# Antibody mutations against P2-like prophage tail protein X

The target is P2-like prophage tail protein X from Oceanospirillales, or possibly one domain of it. The site combines helices and loops, with acidic residues beside nonpolar ones.

Target sequence: MTTVVTSQQGDTVDLICHRYGGTSDDVIAVYALNSGLCILGPVLPLGTRVTLPDFSTTASEQTNDTMLQLWD

Starting antibody Fv: VH: EVQLVESGGGLVQPGGSLRLSCAASGYTFSIYYINWVRQAPGKGLEWVGRIFPAASSTQYSGKFKGRFTISADTSKNTAYLQMNSLRAEDTAVYYCARLQPQRNGDSSVWGQGTLVTVSS VL: DIQMTQSPSSLSASVGDRVTITCRSSQSLQNDYGINFLEWYQQKPGKAPKLLIYKASNLQSGVPSRFSGSGSGTDFTLTISSLQPEDFATYYCFQYYSSPRTFGQGTKVEIK

Predicted starting complex, target first:
Amino acid sequence: MTTVVTSQQGDTVDLICHRYGGTSDDVIAVYALNSGLCILGPVLPLGTRVTLPDFSTTASEQTNDTMLQLWD
Amino acid sequence: EVQLVESGGGLVQPGGSLRLSCAASGYTFSIYYINWVRQAPGKGLEWVGRIFPAASSTQYSGKFKGRFTISADTSKNTAYLQMNSLRAEDTAVYYCARLQPQRNGDSSVWGQGTLVTVSS
Amino acid sequence: DIQMTQSPSSLSASVGDRVTITCRSSQSLQNDYGINFLEWYQQKPGKAPKLLIYKASNLQSGVPSRFSGSGSGTDFTLTISSLQPEDFATYYCFQYYSSPRTFGQGTKVEIK
């Protein structure tokens, strides 16, 4: 099952992969899942919706919880 | 039910070629990585490479670069491992697998493996 | 390539024993967000491997709680708190921090 996330200020696809439990090896897969994403440039507009390939789903939630705690 | 079934293994002479197939079912084939992993008799696991079928995006262990090629046919829900210039040390059970766990708590999914024997 | 070295290569243990297996990587498997790209697999003879632990310390759904993973960076540990008869198998660590993905050489756990 794929996961849809929203880009933050200054995000690249590579940064998003690392945030949600992927690596740089996943960047091409992300572009394949998101038609037209490459047209937006290397730094994505704030709030861009990005579909991610199969990362560990449990770890994705763990990463999000850690980041939310940092912003609180 | 997610299933992966390998086929195409057999006996081949050194220097020969063989194509393995990994038939996938029970999920949307094109949007999940398929990995190839091998295991020589009595030995450990060795990652060969993987493909993201929708993009034909591949990564390989450097040990196999130039001799092994991974491809996929999304119309057949099938991934392939093309092995050329085979050597005796390539004798192994070859698995295809979805290695990273799924969002819904499913574990990694592996086929049962197909045996390749490289011998005179 | 990232080399993965397991210790010990084999061990003999009795039912009920606490078993510890270590895995060392030649470079850090931890990213800037604290995620460790390390998995542990169990394999029984004639069977495909089964995922036990992902991201170094997260127990995969359906895996008994006697299994646990710990460590970060380059040093990782799989622990079985009370060995059961079904736990006699070979265990592999696996890194997916970078390409190529690599397995450790395996640790065979045998009945004493």
């Amino acid at each position: 099952m794929t996961t849809v996330v929203t880009s933050q200020q200054g995000d690249t696809v590579d940064l998003i992969c690392h945030r949600y439990g992927g690596t740089s090896d996943d960047v091409i897969a992300v572009y394949a899942l998101n038609s037209g994403l490459c047209i937006l440039g290397p730094v994505l507009p704030l709030g861009t919706r990005v579909t991610l390939p199969d990362f560990s789903t449990t770890a994705s939630e763990q990463t999000n919880d850690t980041m939310l705690q940092l912003w609180d | 039910e997610v299933q992966l079934v390998e086929s195409g293994g057999g006996l081949v002479q050194p220097g020969g070629s063989l194509r393995l197939s990994c038939a996938a079912s029970g999920y949307t084939f094109s949007i999940y990585y398929i990995n190839w992993v091998r295991q020589a008799p009595g030995k450990g696991l060795e990652w060969v490479g993987r493909i993201f079928p929708a993009a034909s995006s591949t990564q390989y262990s450097g040990k196999f670069k130039g001799r092994f090629t991974i491809s996929a046919d999304t119309s057949k829900n099938t991934a392939y491992l093309q092995m050329n210039s085979l050597r005796a040390e390539d004798t192994a059970v070859y698995y295809c697998a979805r290695l990273q766990p799924q969002r819904n708590g499913d574990s990694s999914v592996w086929g049962q493996g197909t045996l390749v024997t490289v011998s005179s | 390539d990232i080399q993965m070295t397991q210790s010990p290569s084999s061990l003999s243990a009795s039912v009920g024993d606490r078993v510890t297996i270590t895995c060392r990587s030649s470079q850090s498997l931890q990213n800037d967000y604290g995620i460790n790209f390390l998995e542990w697999y169990q394999q029984k003879p004639g069977k495909a491997p089964k995922l036990l632990i992902y991201k170094a310390s997260n127990l995969q759904s359906g895996v008994p709680s006697r299994f646990s993973g710990s460590g970060s960076g380059t040093d990782f540990t799989l622990t079985i708190s009370s060995l059961q008869p079904e736990d006699f198998a070979t265990y592999y660590c696996f890194q997916y921090y970078s390409s190529p993905r690599t397995f450790g050489q395996g640790t065979k756990v045998e009945i004493k």

Numbering is sequential along each chain. All structures and outcomes here come from computation, not experiment. Each variant is made from and compared with the reference, the best design so far.

## Heavy-chain CDR-H1 and CDR-H2

Problem: Heavy-chain Phe52 rests against target Ala29, Leu33 and Pro53. What does Phe52→Leu do?

Solution: The variant greatly underperforms in silico, and no reliable pose emerges. Leucine is also hydrophobic, so the patch probably needs the ring's breadth as well.

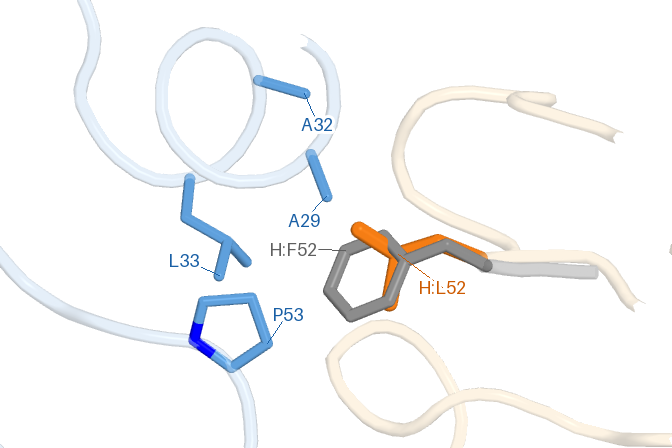
Heavy-chain Phe52→Leu, with the old side chain gray, the new one orange, and target Ala29, Ala32, Leu33 and Pro53 blue. These views use one predicted model apiece and draw its polar contacts as dashes; the description keeps to bonds found in a majority of the models.

Problem: Heavy-chain Ser57 touches target Ile28. How does Ser57→Tyr fare?

Solution: It roughly matches the reference in silico and is not kept. Tyrosine still touches Ile28 and hydrogen-bonds to the backbone of target Asp25, to which heavy-chain Gln59 also gains a hydrogen bond. These bonds may merely replace bonds to water.

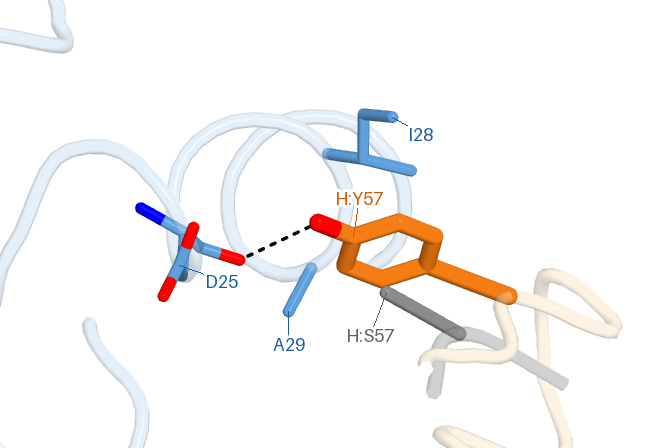
Heavy-chain Ser57→Tyr with target Asp25, Ile28 and Ala29.

Problem: Heavy-chain Tyr33 lies against target Asp26 and hydrogen-bonds to it. What follows from Tyr33→Thr?

Solution: In silico it underperforms by a wide margin, with no dependable placement. Threonine has a hydroxyl too, but is probably too short to reach the carboxylate.

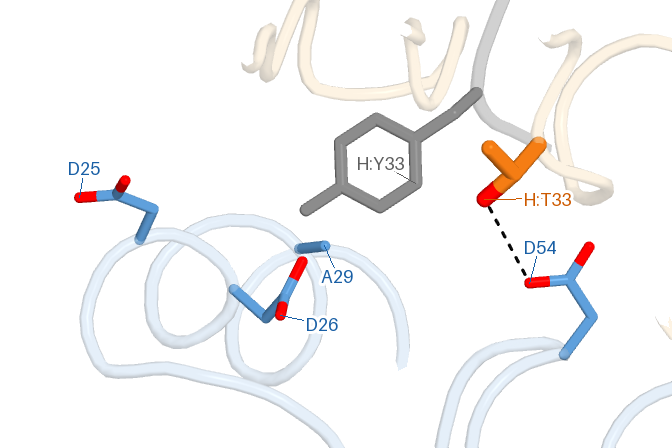
Heavy-chain Tyr33→Thr with target Asp25, Asp26, Ala29 and Asp54.

## CDR1 and CDR3 of both chains

Problem: Light-chain Tyr33 meets target His18 and Arg19. What is the effect of Tyr33→Phe?

Solution: This variant outperforms in silico and becomes the reference. Phenylalanine keeps those contacts and adds target Leu15, while heavy-chain Gln100 now meets target Phe55. Shedding a hydroxyl that made no hydrogen bond to the target may let the ring settle against nonpolar Leu15.

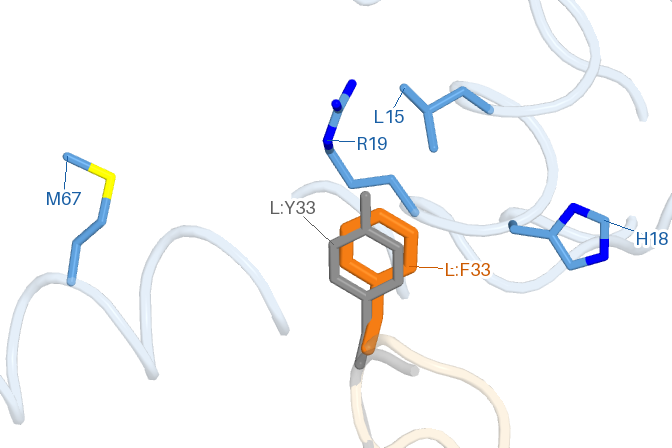
Light-chain Tyr33→Phe with target Leu15, His18 and Arg19.

Problem: Heavy-chain Tyr33 hydrogen-bonds to target Asp26 and now also touches target Pro53. How does Tyr33→Arg compare?

Solution: It severely underperforms in silico, leaving the pose uncertain. A positive charge could pair with aspartate, but apparently cannot replace tyrosine's rigid ring and hydroxyl.

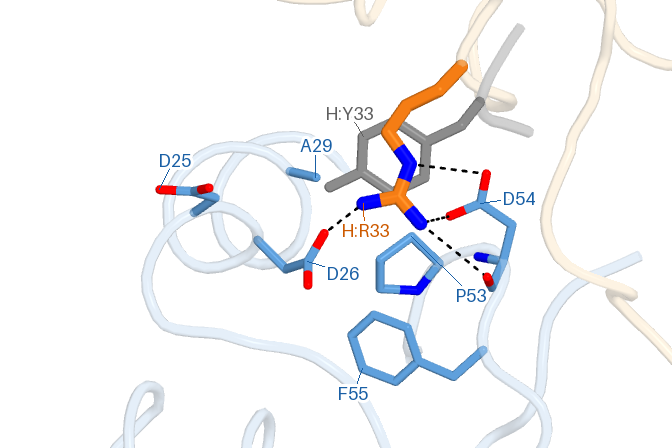
Heavy-chain Tyr33→Arg with target Asp26, Ala29 and Pro53.

Problem: Heavy-chain Tyr33→Leu/Arg103→His comes with light-chain Tyr97→Leu/Ser99→Tyr. Beforehand, Tyr33 engages target Asp26 and Pro53, while Arg103 touches target Thr57 and forms a salt bridge with target Glu61. Tyr97 and Ser99 only graze target Thr23 and Asp25, respectively. What happens?

Solution: The combination greatly underperforms in silico and yields no trustworthy pose. Losing heavy-chain Tyr33 is a plausible cause, given its earlier replacements, but the mutations cannot be separated.

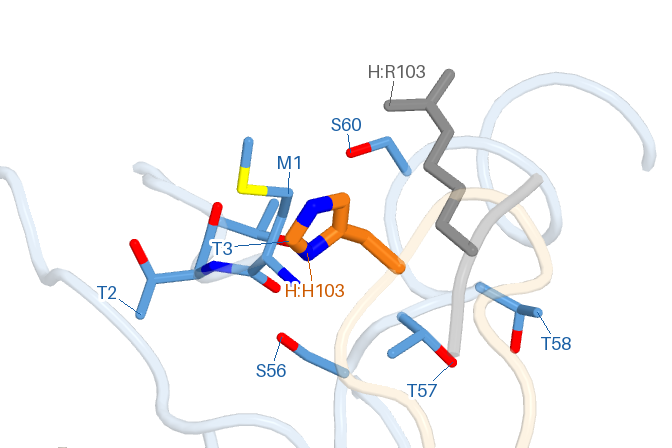
Heavy-chain Arg103→His, overlaid on the earlier design's pose, with target Met1, Ser56, Thr57 and Thr58.

## Light-chain CDR-L1 and CDR-L2

Problem: Light-chain Asn31 hydrogen-bonds to the backbone of target His18. What does Asn31→Glu do?

Solution: The variant underperforms sharply in silico, and its placement is unresolved. Asparagine's amide can donate a hydrogen bond to a backbone carbonyl, whereas charged glutamate cannot, which may explain the loss.

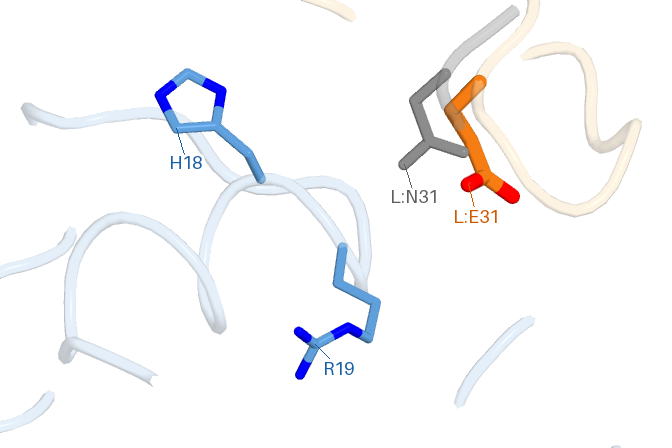
Light-chain Asn31→Glu with target His18 and Arg19.

Problem: Light-chain Lys55 hydrogen-bonds to target Thr58. How does Lys55→Thr fare?

Solution: It is about level with the reference in silico, so lysine stays. Threonine just brushes target Ser56 and Thr58, suggesting that the lost bond contributes little.

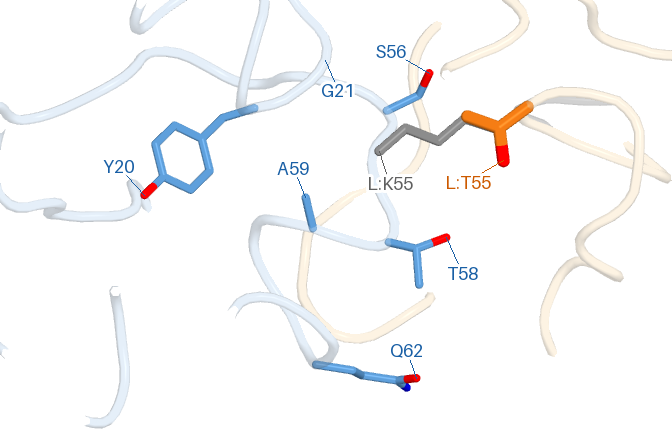
Light-chain Lys55→Thr with target Tyr20, Ser56 and Thr58.

Problem: Light-chain Phe37 covers target Gly21, Gly22 and Thr23. What comes of Phe37→Met?

Solution: Methionine outperforms in silico and is carried forward. It covers the glycines but not Thr23, and light-chain Arg101 loses its salt bridge with target Asp25. A flexible side chain may follow this loop's backbone better, though the contacts alone do not explain the gain.

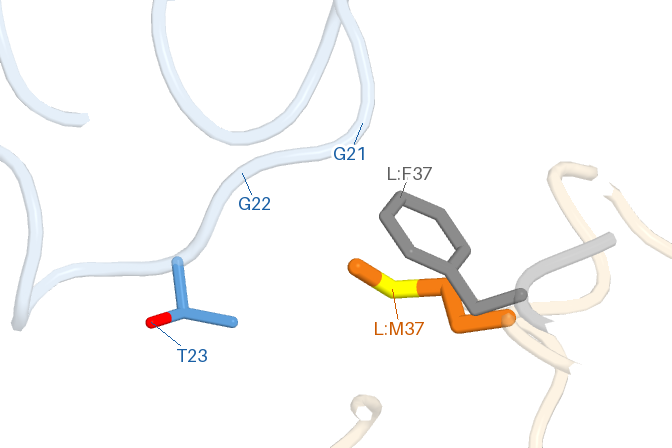
Light-chain Phe37→Met with target Gly21, Gly22 and Thr23.

## Around heavy-chain CDR-H1

Problem: Heavy-chain Ile31 leans on target Leu33. What is the effect of Ile31→Glu?

Solution: Performance in silico is essentially unchanged, and the reference stands. Glutamate also touches Leu33, perhaps through its methylene groups while its charge faces water.

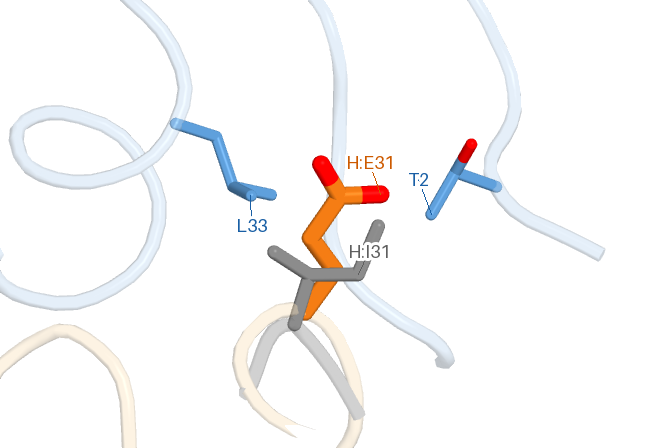
Heavy-chain Ile31→Glu with target Thr2 and Leu33.

Problem: Heavy-chain Ile31→Glu/Tyr32→Ser/Ala54→Leu comes with light-chain Gln30→Leu. Beforehand, Ile31 touches target Leu33, while Tyr32 lies against target Met1, Thr2 and Asp54 and hydrogen-bonds to the Met1 and Thr2 backbone. Ala54 and Gln30 have no consistent target contact. What happens?

Solution: Together they outperform in silico, and all enter the reference. Heavy-chain Glu31 retains target Leu33, Ser32 hydrogen-bonds to target Asp54, and Leu54 reaches target Ala32 and Leu33. Light-chain Leu30 makes no lasting contact. The added nonpolar packing and new hydrogen bond may both help, but neither is tested alone.

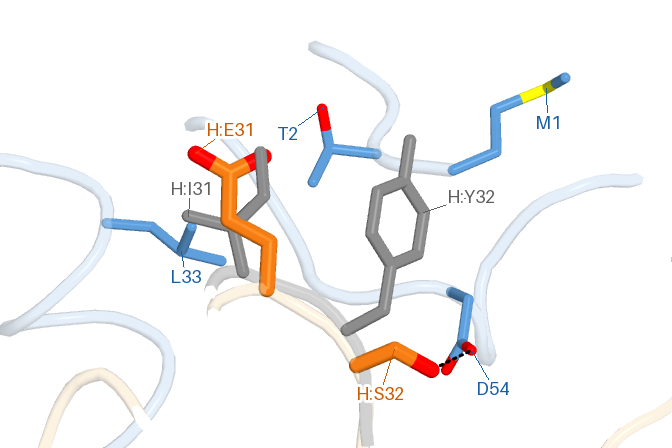
Heavy-chain Ile31→Glu/Tyr32→Ser with target Met1, Thr2, Leu33 and Asp54.

Problem: Heavy-chain Glu31→Asn/Ser32→Asn/Tyr33→Leu comes with light-chain Met37→Gly. Beforehand, Glu31 touches target Leu33, Ser32 bonds to target Asp54, Tyr33 engages target Asp26 and Pro53, and Met37 covers target Gly21 and Gly22. How does this compare?

Solution: In silico the set underperforms drastically, with no credible pose. This fits the other replacements of heavy-chain Tyr33, although stripping the side chain from light-chain position 37, or either asparagine, could contribute.

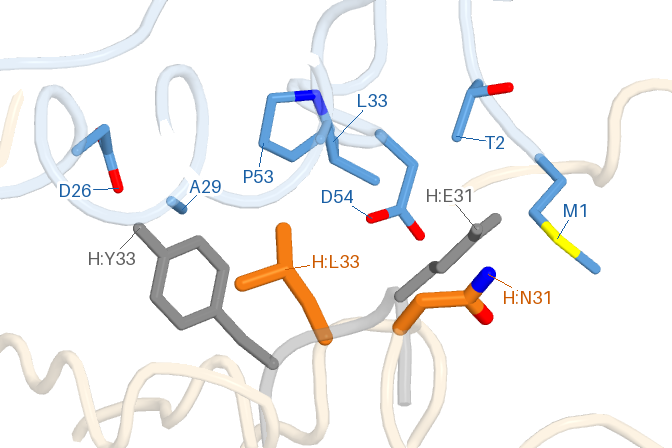
Heavy-chain Glu31→Asn/Tyr33→Leu with target Asp26, Leu33 and Pro53.

## Heavy-chain CDR-H2 and the facing helix

Problem: Heavy-chain Phe52 still rests on target Ala29, Leu33 and Pro53. What does Phe52→Met do?

Solution: The variant underperforms in silico. Methionine holds Ala29 and Leu33 but misses Pro53. Heavy-chain Ser32 loses its bond to target Asp54, while light-chain Tyr54 gains contact with target Thr58. A slender chain probably fills only part of the ring's space.

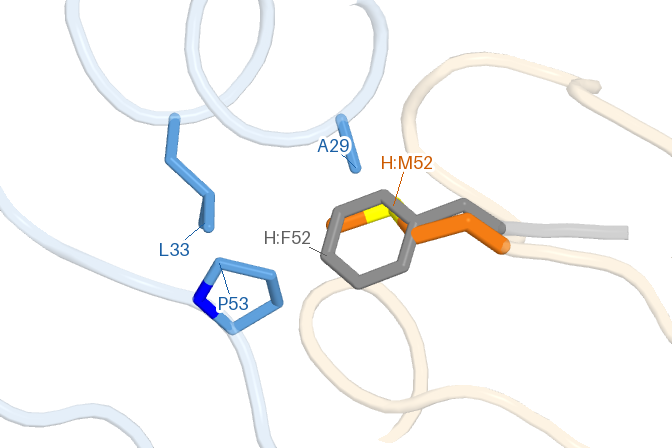
Heavy-chain Phe52→Met with target Ala29, Leu33 and Pro53.

Problem: Heavy-chain Leu54 sits against target Ala32 and Leu33. How does Leu54→Tyr fare?

Solution: Tyrosine underperforms in silico, so leucine remains. The ring touches Ala32 but not Leu33, suggesting that a compact, branched side chain fits this helix surface better.

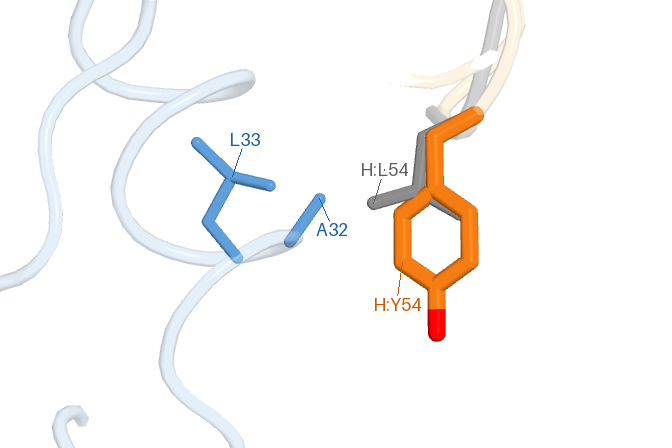
Heavy-chain Leu54→Tyr with target Ala32 and Leu33.

Problem: What if heavy-chain Phe52→Asn replaces the ring on target Ala29, Leu33 and Pro53?

Solution: It greatly underperforms in silico, and the complex cannot be modelled with confidence. A short polar amide is probably a poor partner for this nonpolar patch.

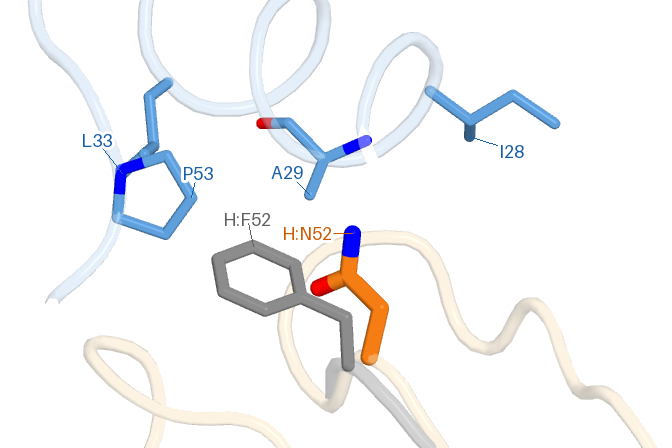
Heavy-chain Phe52→Asn, overlaid on the earlier design's pose, with target Ile28, Ala29, Leu33 and Pro53.

Problem: Heavy-chain Ser57 still touches target Ile28. What follows from Ser57→His?

Solution: The variant roughly ties in silico and is not adopted. Histidine retains Ile28, and heavy-chain Gln59 gains a hydrogen bond to target Asp25. As with tyrosine, a ring here seems to add little.

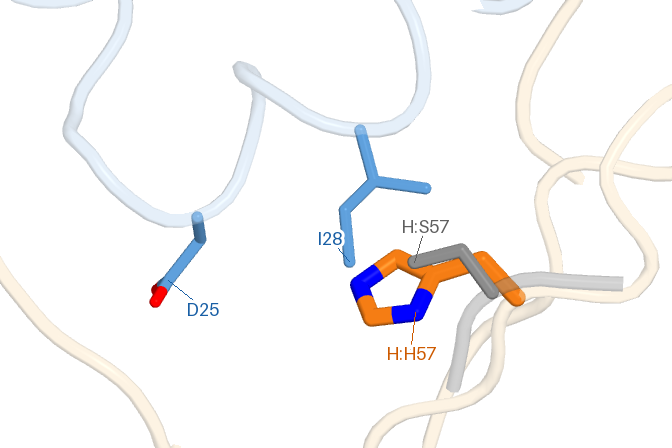
Heavy-chain Ser57→His with target Asp25 and Ile28.

Problem: Heavy-chain Phe52 spans target Ala29, Leu33 and Pro53. How does Phe52→Ser compare?

Solution: Serine underperforms by a large margin in silico. It scarcely reaches Ala29, although heavy-chain Ala55 gains contact with target Ile28. So small a side chain probably leaves most of the patch uncovered.

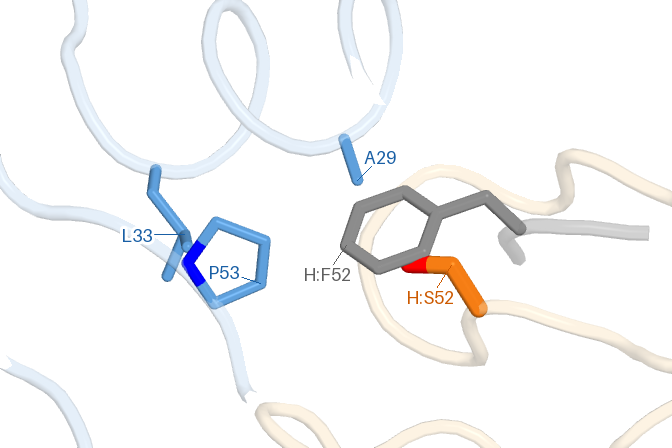
Heavy-chain Phe52→Ser with target Ala29, Leu33 and Pro53.

## The whole interface

The best design carries heavy-chain Ile31→Glu/Tyr32→Ser/Ala54→Leu and light-chain Gln30→Leu/Tyr33→Phe/Phe37→Met. It far outperforms the starting design in silico, and its interface is predicted with confidence.

Final sequence: VH: EVQLVESGGGLVQPGGSLRLSCAASGYTFSESYINWVRQAPGKGLEWVGRIFPLASSTQYSGKFKGRFTISADTSKNTAYLQMNSLRAEDTAVYYCARLQPQRNGDSSVWGQGTLVTVSS VL: DIQMTQSPSSLSASVGDRVTITCRSSQSLLNDFGINMLEWYQQKPGKAPKLLIYKASNLQSGVPSRFSGSGSGTDFTLTISSLQPEDFATYYCFQYYSSPRTFGQGTKVEIK

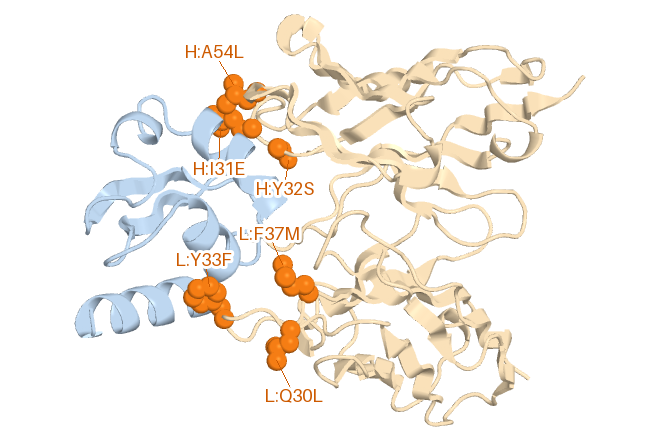
The final complex, with the target pale blue, the binder pale orange and side chains that differ from the start as orange spheres.

The predictions favor an aromatic core in the heavy chain: Phe52 across target Ala29, Leu33 and Pro53, and Tyr33 hydrogen-bonded to target Asp26. Heavy-chain Leu54 extends the nonpolar packing to target Ala32. Around this core, heavy-chain Arg50 and Arg98 form modelled salt bridges with target Asp26 and Asp54, respectively, and heavy-chain Ser32 also bonds to Asp54, although none of these is tested alone.

In the light chain, the predictions favor the Asn31 amide at the backbone of target His18, phenylalanine over tyrosine at position 33 beside target Leu15, and methionine over phenylalanine at position 37 on the target's glycines. Heavy-chain positions 31 and 57 and light-chain position 55 tolerate the single mutations tried.

The predictions argue against replacing heavy-chain Tyr33 or Phe52 with nonaromatic residues, against tyrosine at heavy-chain position 54, and against glutamate at light-chain position 31. Extra hydrogen bonds to target Asp25 bring no evident gain in predicted binding.